Interviewer: Our starting design is a 69-residue minibinder against an HSF-type DNA-binding domain-containing protein from Magnoliopsida.

The target sequence, possibly a single domain, is: MDPKPLECLQGTPIPPFLSKTFDLVDDPELDQIISWTDSGSSFVVWDPIEFARRILPKNFKHNNLSSFVRQLNTYVRMICSSVSVFSRF

The binder starts as: DEEEEEEIIRLWREAVAISFFVERAARSGADPDVATAAFIRYMSLMRAFRRRKRRFLRRRRREEEKKQQ

Structure prediction before any mutation:
Amino acid sequence: MDPKPLECLQGTPIPPFLSKTFDLVDDPELDQIISWTDSGSSFVVWDPIEFARRILPKNFKHNNLSSFVRQLNTYVRMICSSVSVFSRF
Amino acid sequence: DEEEEEEIIRLWREAVAISFFVERAARSGADPDVATAAFIRYMSLMRAFRRRKRRFLRRRRREEEKKQQ
């Protein structure tokens, strides 16, 4: 029989950019800066200035919103210029 | 409870697998619509995983507390 299943999840690497981006979007303490929409089908950066100034340095070792958007665009085509609105389902 | 735990693990495993596909698609310049769909699925699976895991662990803790009464 398998060992305790939830404990077997440790150590599995998700690519860092994807893991860190999810953690930021899902963090309720950051909801005024970046959060899921009410539907949960997309996320929005509400305050790009605070996101770049306070959040990016702690998670990505830079304070450049354009670098974050450029990297995000390698995974998803964004239409919005300020990352205020992302893809919809 | 064992069925829920198995489903939570399944969500994690799928999210991990999708995450590697998303990374590969980004590096290879895959069809933008396919890459976008994969990223969205990754985010959705991770959200489902985190919400159900949190609920499951909270429920298990309450069950343990009732056994102590």

How does it sit?

Designer: Every structure and binding effect here is computed, and none is measured. The binder lays two helices against the target. On the first, Trp12 and Val16 meet target Thr12 and Ile14, and Glu23 hydrogen-bonds to target Tyr75. On the second, Phe39, Tyr42 and Met43 cover a hydrophobic surface that includes target Leu18, Phe22, Trp36 and Phe43, while binder Arg50 forms a salt bridge with target Asp23.

Interviewer: With that as the parent, what do the binder mutations p.Val16Ala and p.Phe39Lys do together?

Designer: Predicted binding is greatly reduced, and no reliable pose emerges. Alanine shortens the side chain facing target Thr12 and Ile14, while lysine replaces a ring lying among target Leu18, Phe43, Leu72, Tyr75 and Val76. Burying a charge there is probably costly, though either mutation could contribute.

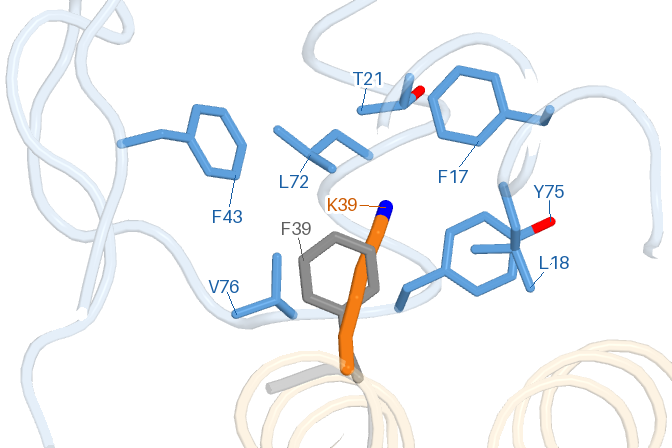
The p.Phe39Lys variant is overlaid on the parent's pose near target Leu18, Phe43 and Tyr75, with the old side chain gray, the new one orange and target residues blue. These views use one predicted model apiece and draw its polar contacts as dashes; the text counts only contacts that most of the models share.

Interviewer: What about p.Glu23Ser with p.Pro32Glu?

Designer: This variant underperforms in silico. Binder Glu23 rests against target Pro15 and hydrogen-bonds to target Tyr75, whereas the shorter serine only grazes them. On the second helix, Glu32 adds a salt bridge to target Arg77, which proline simply touches. That gain may not repay the loss, but the two effects aren't separated.

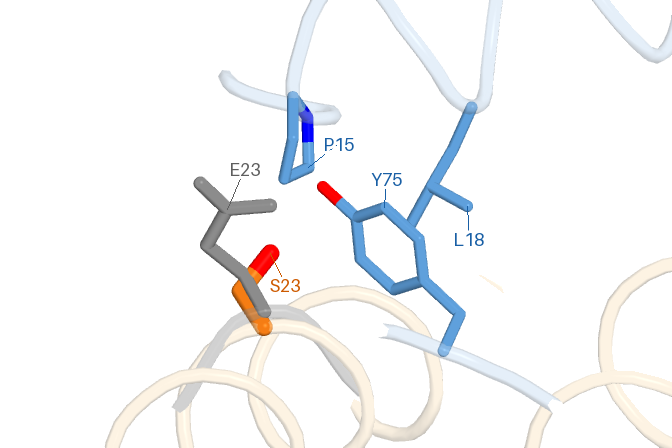
The p.Glu23Ser site is shown with target Pro15, Leu18 and Tyr75.

Interviewer: How does p.Val16Ile fare alongside p.Leu57Arg?

Designer: The pair is expected to hurt. Although larger than valine, binder Ile16 keeps target Ile14 and loses target Thr12. Binder Arg57 trades leucine's faint contact with target Leu6 for a salt bridge to target Glu7. Again, a new charge pair doesn't guarantee a better design.

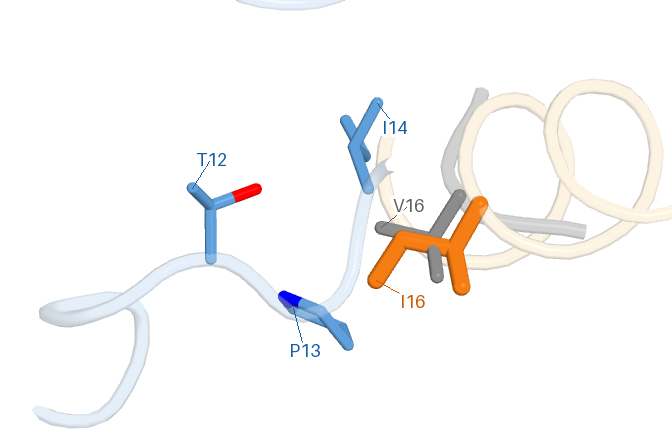
Target Thr12, Pro13 and Ile14 appear beside p.Val16Ile.

Interviewer: And p.Met43Lys with p.Arg54Glu?

Designer: The predicted effect is strongly negative, leaving the binder's placement uncertain. Binder Met43 nestles among target Phe22, Val25, Trp36 and Phe43, nonpolar neighbours unlikely to welcome lysine's charge. Binder Arg54 lies just within reach of target Asp26, so glutamate might add repulsion.

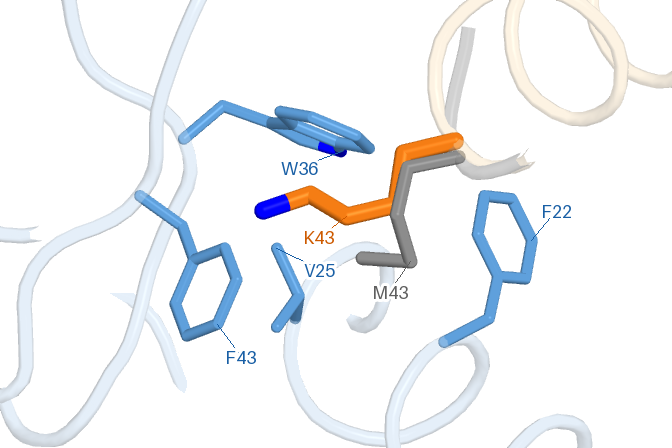
The p.Met43Lys variant is superimposed on the parent's pose, with target Phe22, Val25, Trp36 and Phe43.

Interviewer: What happens with p.Ile9Trp and p.Trp12Tyr?

Designer: Predicted binding is essentially unchanged, so the parent stays. Where binder Ile9 meets target Pro5, tryptophan reaches target Lys4, Leu6 and Leu9 and hydrogen-bonds to that lysine's backbone. Binder Tyr12 exchanges packing against target Leu9, Thr12 and Ile14 for a hydrogen bond to the threonine. Gains and losses may cancel.

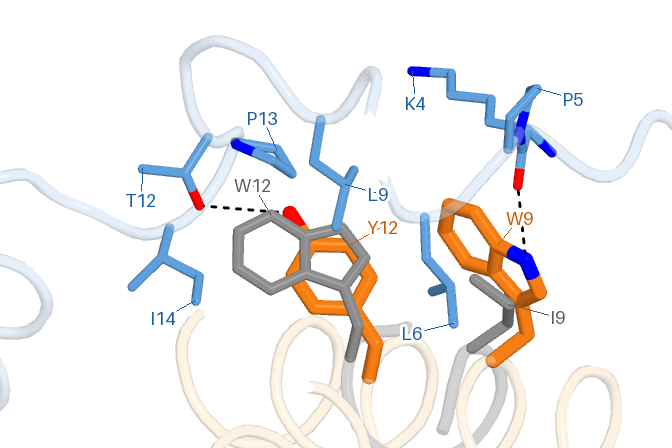
Both p.Ile9Trp and p.Trp12Tyr are drawn with target Lys4, Pro5, Leu9, Thr12 and Ile14.

Interviewer: Does p.Phe56Tyr change anything?

Designer: Its predicted effect is about neutral. Either ring, late in the second helix, rests on target Leu6, so the added hydroxyl seems tolerated. Binder Lys53 gains a hydrogen bond to that leucine's backbone without evident benefit.

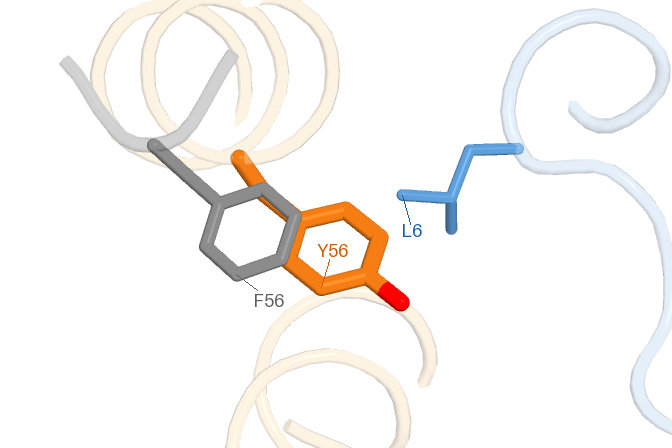
The p.Phe56Tyr mutation appears next to target Leu6.

Interviewer: How about p.Tyr42Arg plus p.Ser44Gly?

Designer: They are predicted to diminish binding sharply, with no dependable pose. Binder Tyr42 lies against target Ile14, Leu18 and Phe22 and hydrogen-bonds to the leucine's backbone, a fit that charged arginine probably can't reproduce. Binder Ser44 has no lasting target contact, but glycine could loosen the helix.

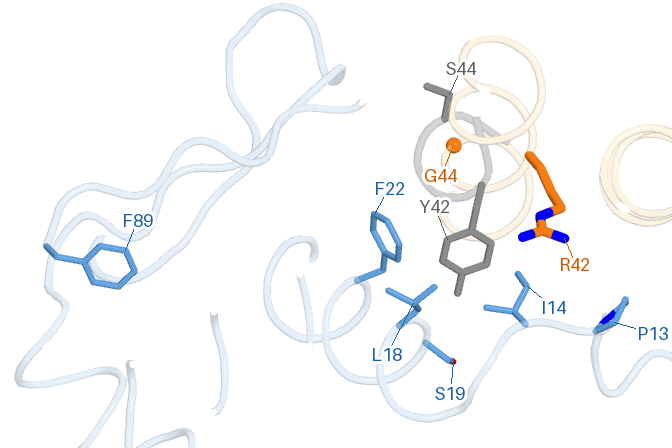
The p.Tyr42Arg and p.Ser44Gly sites are shown with target Ile14, Leu18, Phe22 and Phe89.

Interviewer: What does p.Ser19Gly do alone?

Designer: It underperforms badly in silico, and the binder can't be placed with confidence. Binder Ser19 only brushes target Ile14, Pro15 and Leu18, so contacts don't explain such a large effect. Glycine's flexibility may destabilize the first helix.

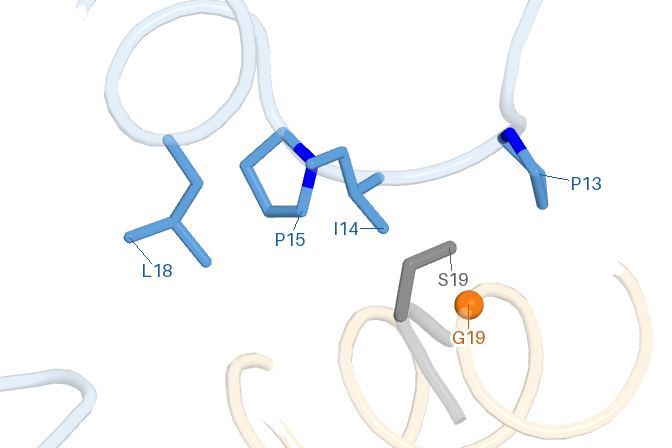
Target Pro13, Ile14, Pro15 and Leu18 are drawn around p.Ser19Gly.

Interviewer: And p.Arg47Leu?

Designer: Predicted binding is reduced. On the second helix, Arg47 lies across target Phe22 and Trp36, while leucine keeps only the tryptophan. Binder Val16 also loses target Thr12, although new contacts form elsewhere. Uncovering target Phe22 is a plausible cost.

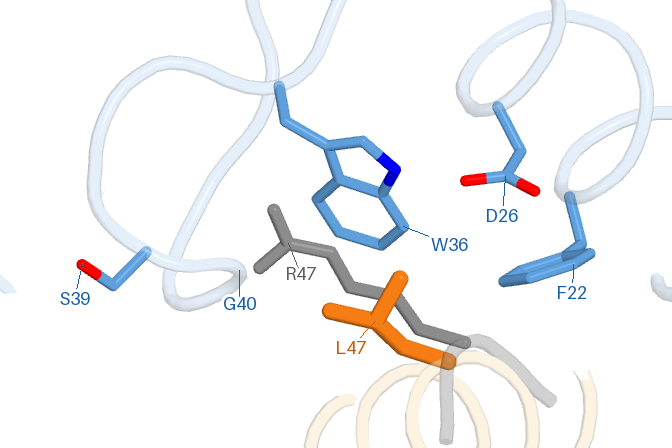
The p.Arg47Leu mutation is shown with target Phe22, Asp26 and Trp36.

Interviewer: What is predicted for p.Met46Phe?

Designer: It is expected to hurt, and its pose is uncertain. Binder Met46 fits against target Ile14 and Phe22. Phenylalanine is also hydrophobic, but its rigid ring may not fit a space that flexible methionine can adapt to.

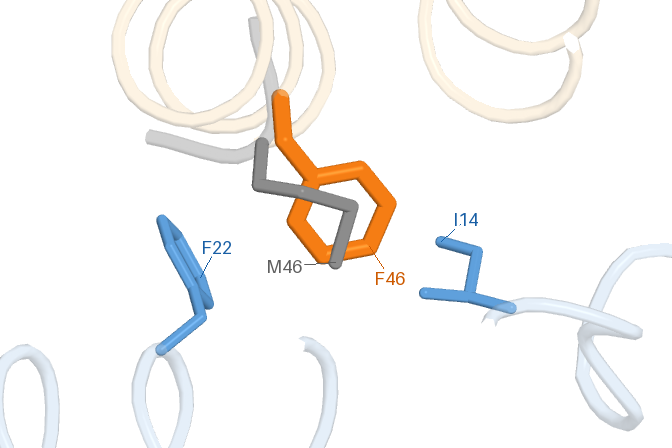
Target Ile14 and Phe22 accompany p.Met46Phe.

Interviewer: How does p.Ile40Trp compare?

Designer: Predicted binding is greatly improved, and this variant becomes the parent. Binder Ile40, on the second helix, touches only target Phe89. Tryptophan instead spreads across target Ser42, Phe43, Phe86, Ser87 and Arg88. This mutation comes alone, so it earns the credit, probably because its broad ring covers a mostly loop-lined patch beyond isoleucine's reach.

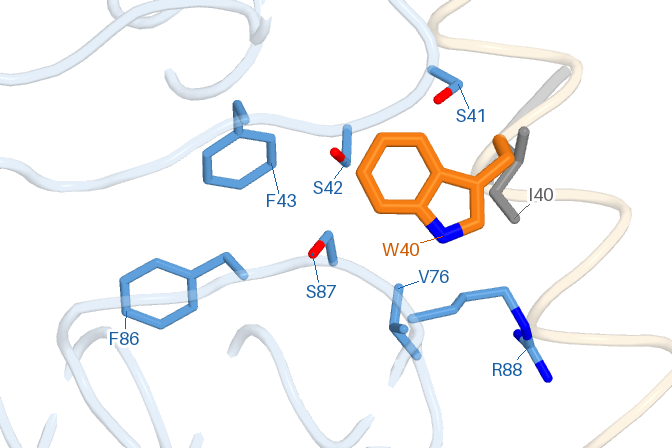
The p.Ile40Trp mutation is drawn with target Ser42, Phe43, Phe86, Ser87 and Arg88.

Interviewer: On that parent, what does p.Lys53Glu do?

Designer: It leaves predicted binding about the same. Binder Lys53 hardly reaches target Leu6, and glutamate makes no persistent contact. Binder Arg50 loses its salt bridge to target Asp23 while binder Arg54 gains one to target Asp26, perhaps an even exchange.

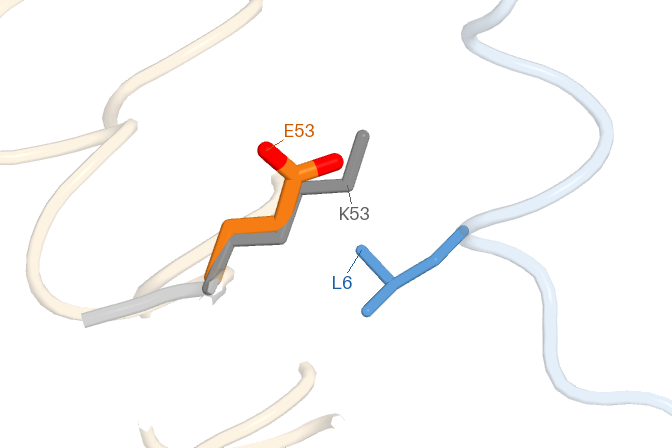
Target Leu6 is shown with p.Lys53Glu.

Interviewer: And p.Ser44Leu?

Designer: The predicted effect is roughly neutral, so serine stays. Leucine reaches target Trp36 from a previously unengaged position, and binder Phe20 picks up target Pro13. Extra hydrophobic contact at what seems to be the interface's edge apparently adds little.

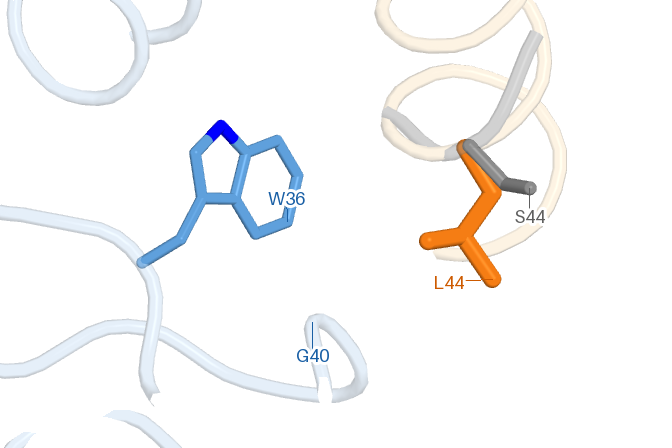
The p.Ser44Leu site appears with target Trp36 and Gly40.

Interviewer: What follows from p.Phe39Leu?

Designer: This mutation is predicted to diminish binding severely, and no trustworthy pose remains. In this parent, binder Phe39 contacts target Leu18, Leu72 and Val76. Leucine preserves the nonpolar character, which suggests that the pocket also needs the ring's size or flat shape.

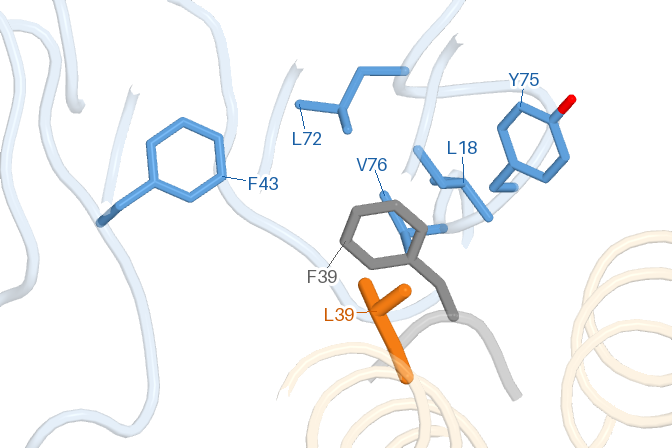
Target Leu18, Phe43, Leu72, Tyr75 and Val76 are drawn around p.Phe39Leu.

Interviewer: What about p.Met43Ile with p.Phe49Ile?

Designer: The variant underperforms by a wide margin in silico. Binder Ile43 retains target Trp36 but loses target Phe22, Val25 and Phe43, and binder Ile49 gives up target Leu9. Binder Tyr42 also loses its hydrogen bond to the target backbone. Short, branched isoleucine may lack the reach needed at either site, or both.

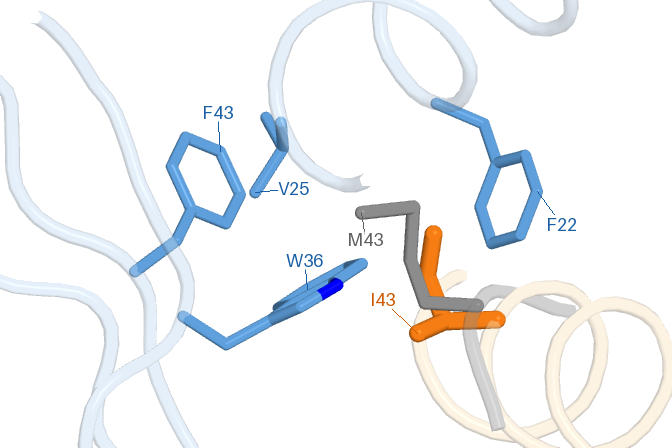
The p.Met43Ile mutation is shown with target Phe22, Val25, Trp36 and Phe43.

Interviewer: How do p.Trp12Val and p.Ala35Val fare?

Designer: Predicted binding is much reduced, without a convincing pose. Valine probably can't span target Leu9, Thr12 and Ile14 as binder Trp12 does. Binder Ala35 only skims target Tyr75, but a bulkier residue that is less suited to helices could carry its own cost.

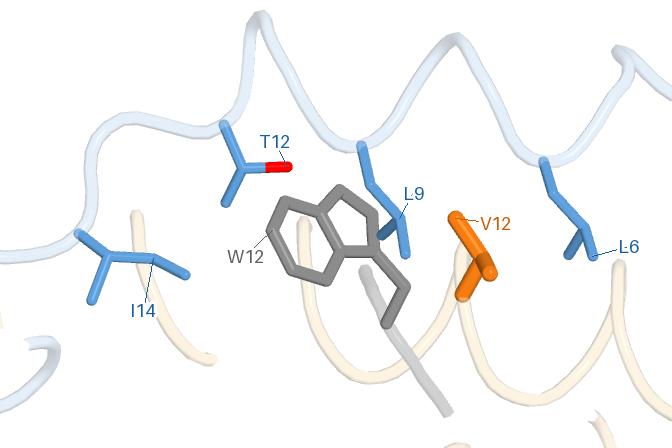
Target Leu6, Leu9, Thr12 and Ile14 appear with p.Trp12Val.

Interviewer: And p.Trp12Phe with p.Val22Thr?

Designer: Together they are predicted to boost binding, and both pass into the parent. Binder Phe12 keeps tryptophan's contacts with target Leu9, Thr12 and Ile14, while binder Thr22 keeps target Leu18 but loses target Tyr75. Nearby, binder Ser19 gains target Pro15, and binder Phe20 gains target Pro13 and Ile14. The first helix may settle more closely against this loop, though neither mutation can be credited alone.

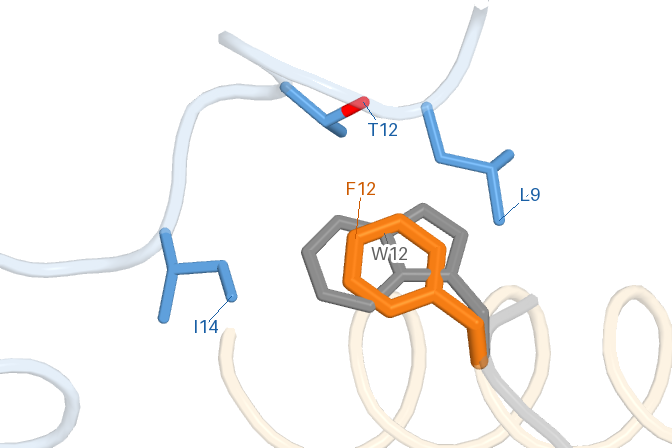
The p.Trp12Phe mutation is drawn with target Leu9, Thr12 and Ile14.

Interviewer: What does p.Phe49Tyr do from there?

Designer: Predicted binding is effectively unchanged, and phenylalanine stays. Both rings lean on target Leu9, so the hydroxyl appears to offer little. Binder Asp33 loses a salt bridge to target Arg77 with no clear penalty.

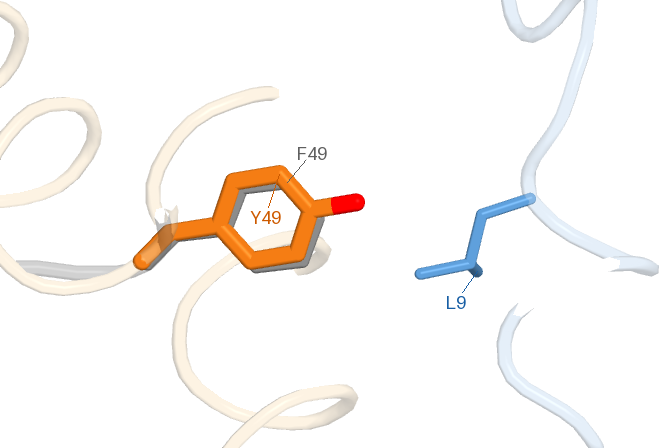
Target Leu9 appears beside p.Phe49Tyr.

Interviewer: How about p.Arg47Ile?

Designer: It performs about like the parent in silico and isn't carried forward. Isoleucine keeps arginine's contacts with target Phe22 and Trp36, amid gains and losses elsewhere. Leucine at this position loses the phenylalanine, so covering both rings may matter more than charge, although those variants have different parents.

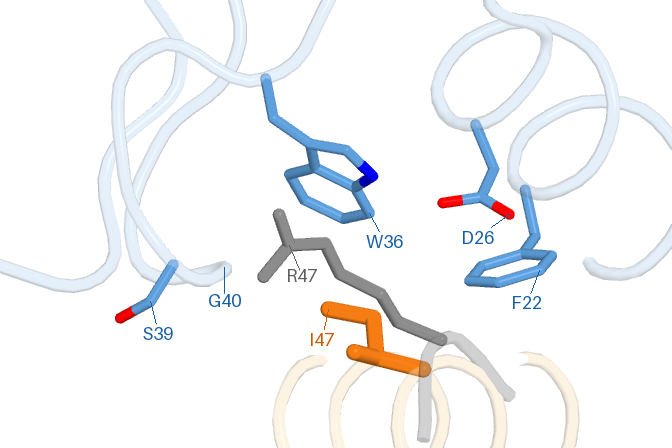
The p.Arg47Ile mutation is shown with target Phe22, Asp26 and Trp36.

Interviewer: Which design comes out best overall?

Designer: The one carrying p.Trp12Phe, p.Val22Thr and p.Ile40Trp. It far outperforms the starting design in silico, and its interface is predicted with confidence.

Its sequence is: DEEEEEEIIRLFREAVAISFFTERAARSGADPDVATAAFWRYMSLMRAFRRRKRRFLRRRRREEEKKQQ

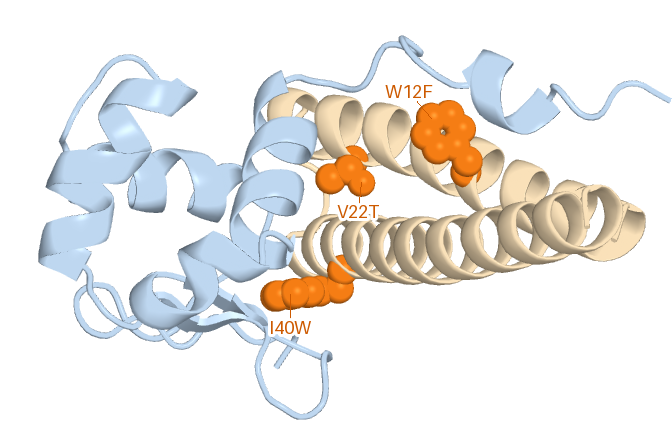
The whole final complex shows the target in pale blue and the binder in pale orange, with side chains that differ from the start as orange spheres.

Interviewer: So what does this target want from a binder?

Designer: The predictions favor a closely fitted hydrophobic face. On the binder's second helix, that means Phe39 in the pocket by target Leu18, Leu72 and Val76, and Trp40 across target Phe43 and the loop from Phe86 to Arg88. Around target Phe22, they favor binder Tyr42 and flexible methionines at 43 and 46, though the evidence for 42 and 43 comes from paired mutations. Binder position 47 seems to need a side chain covering both target Phe22 and Trp36.

On the first helix, they favor an aromatic ring at 12, with phenylalanine doing best in combination with Thr22. They also support keeping Ser19 and, less certainly, Val16 and the hydrogen-bonding Glu23. Binder positions 49 and 56 accept either phenylalanine or tyrosine, and 53 tolerates a charge reversal.

The predictions argue against putting charges in the hydrophobic centre, introducing glycine within the helices, shrinking the rings at 12 or 39 to aliphatic side chains, and relying on peripheral salt bridges to make up for lost packing.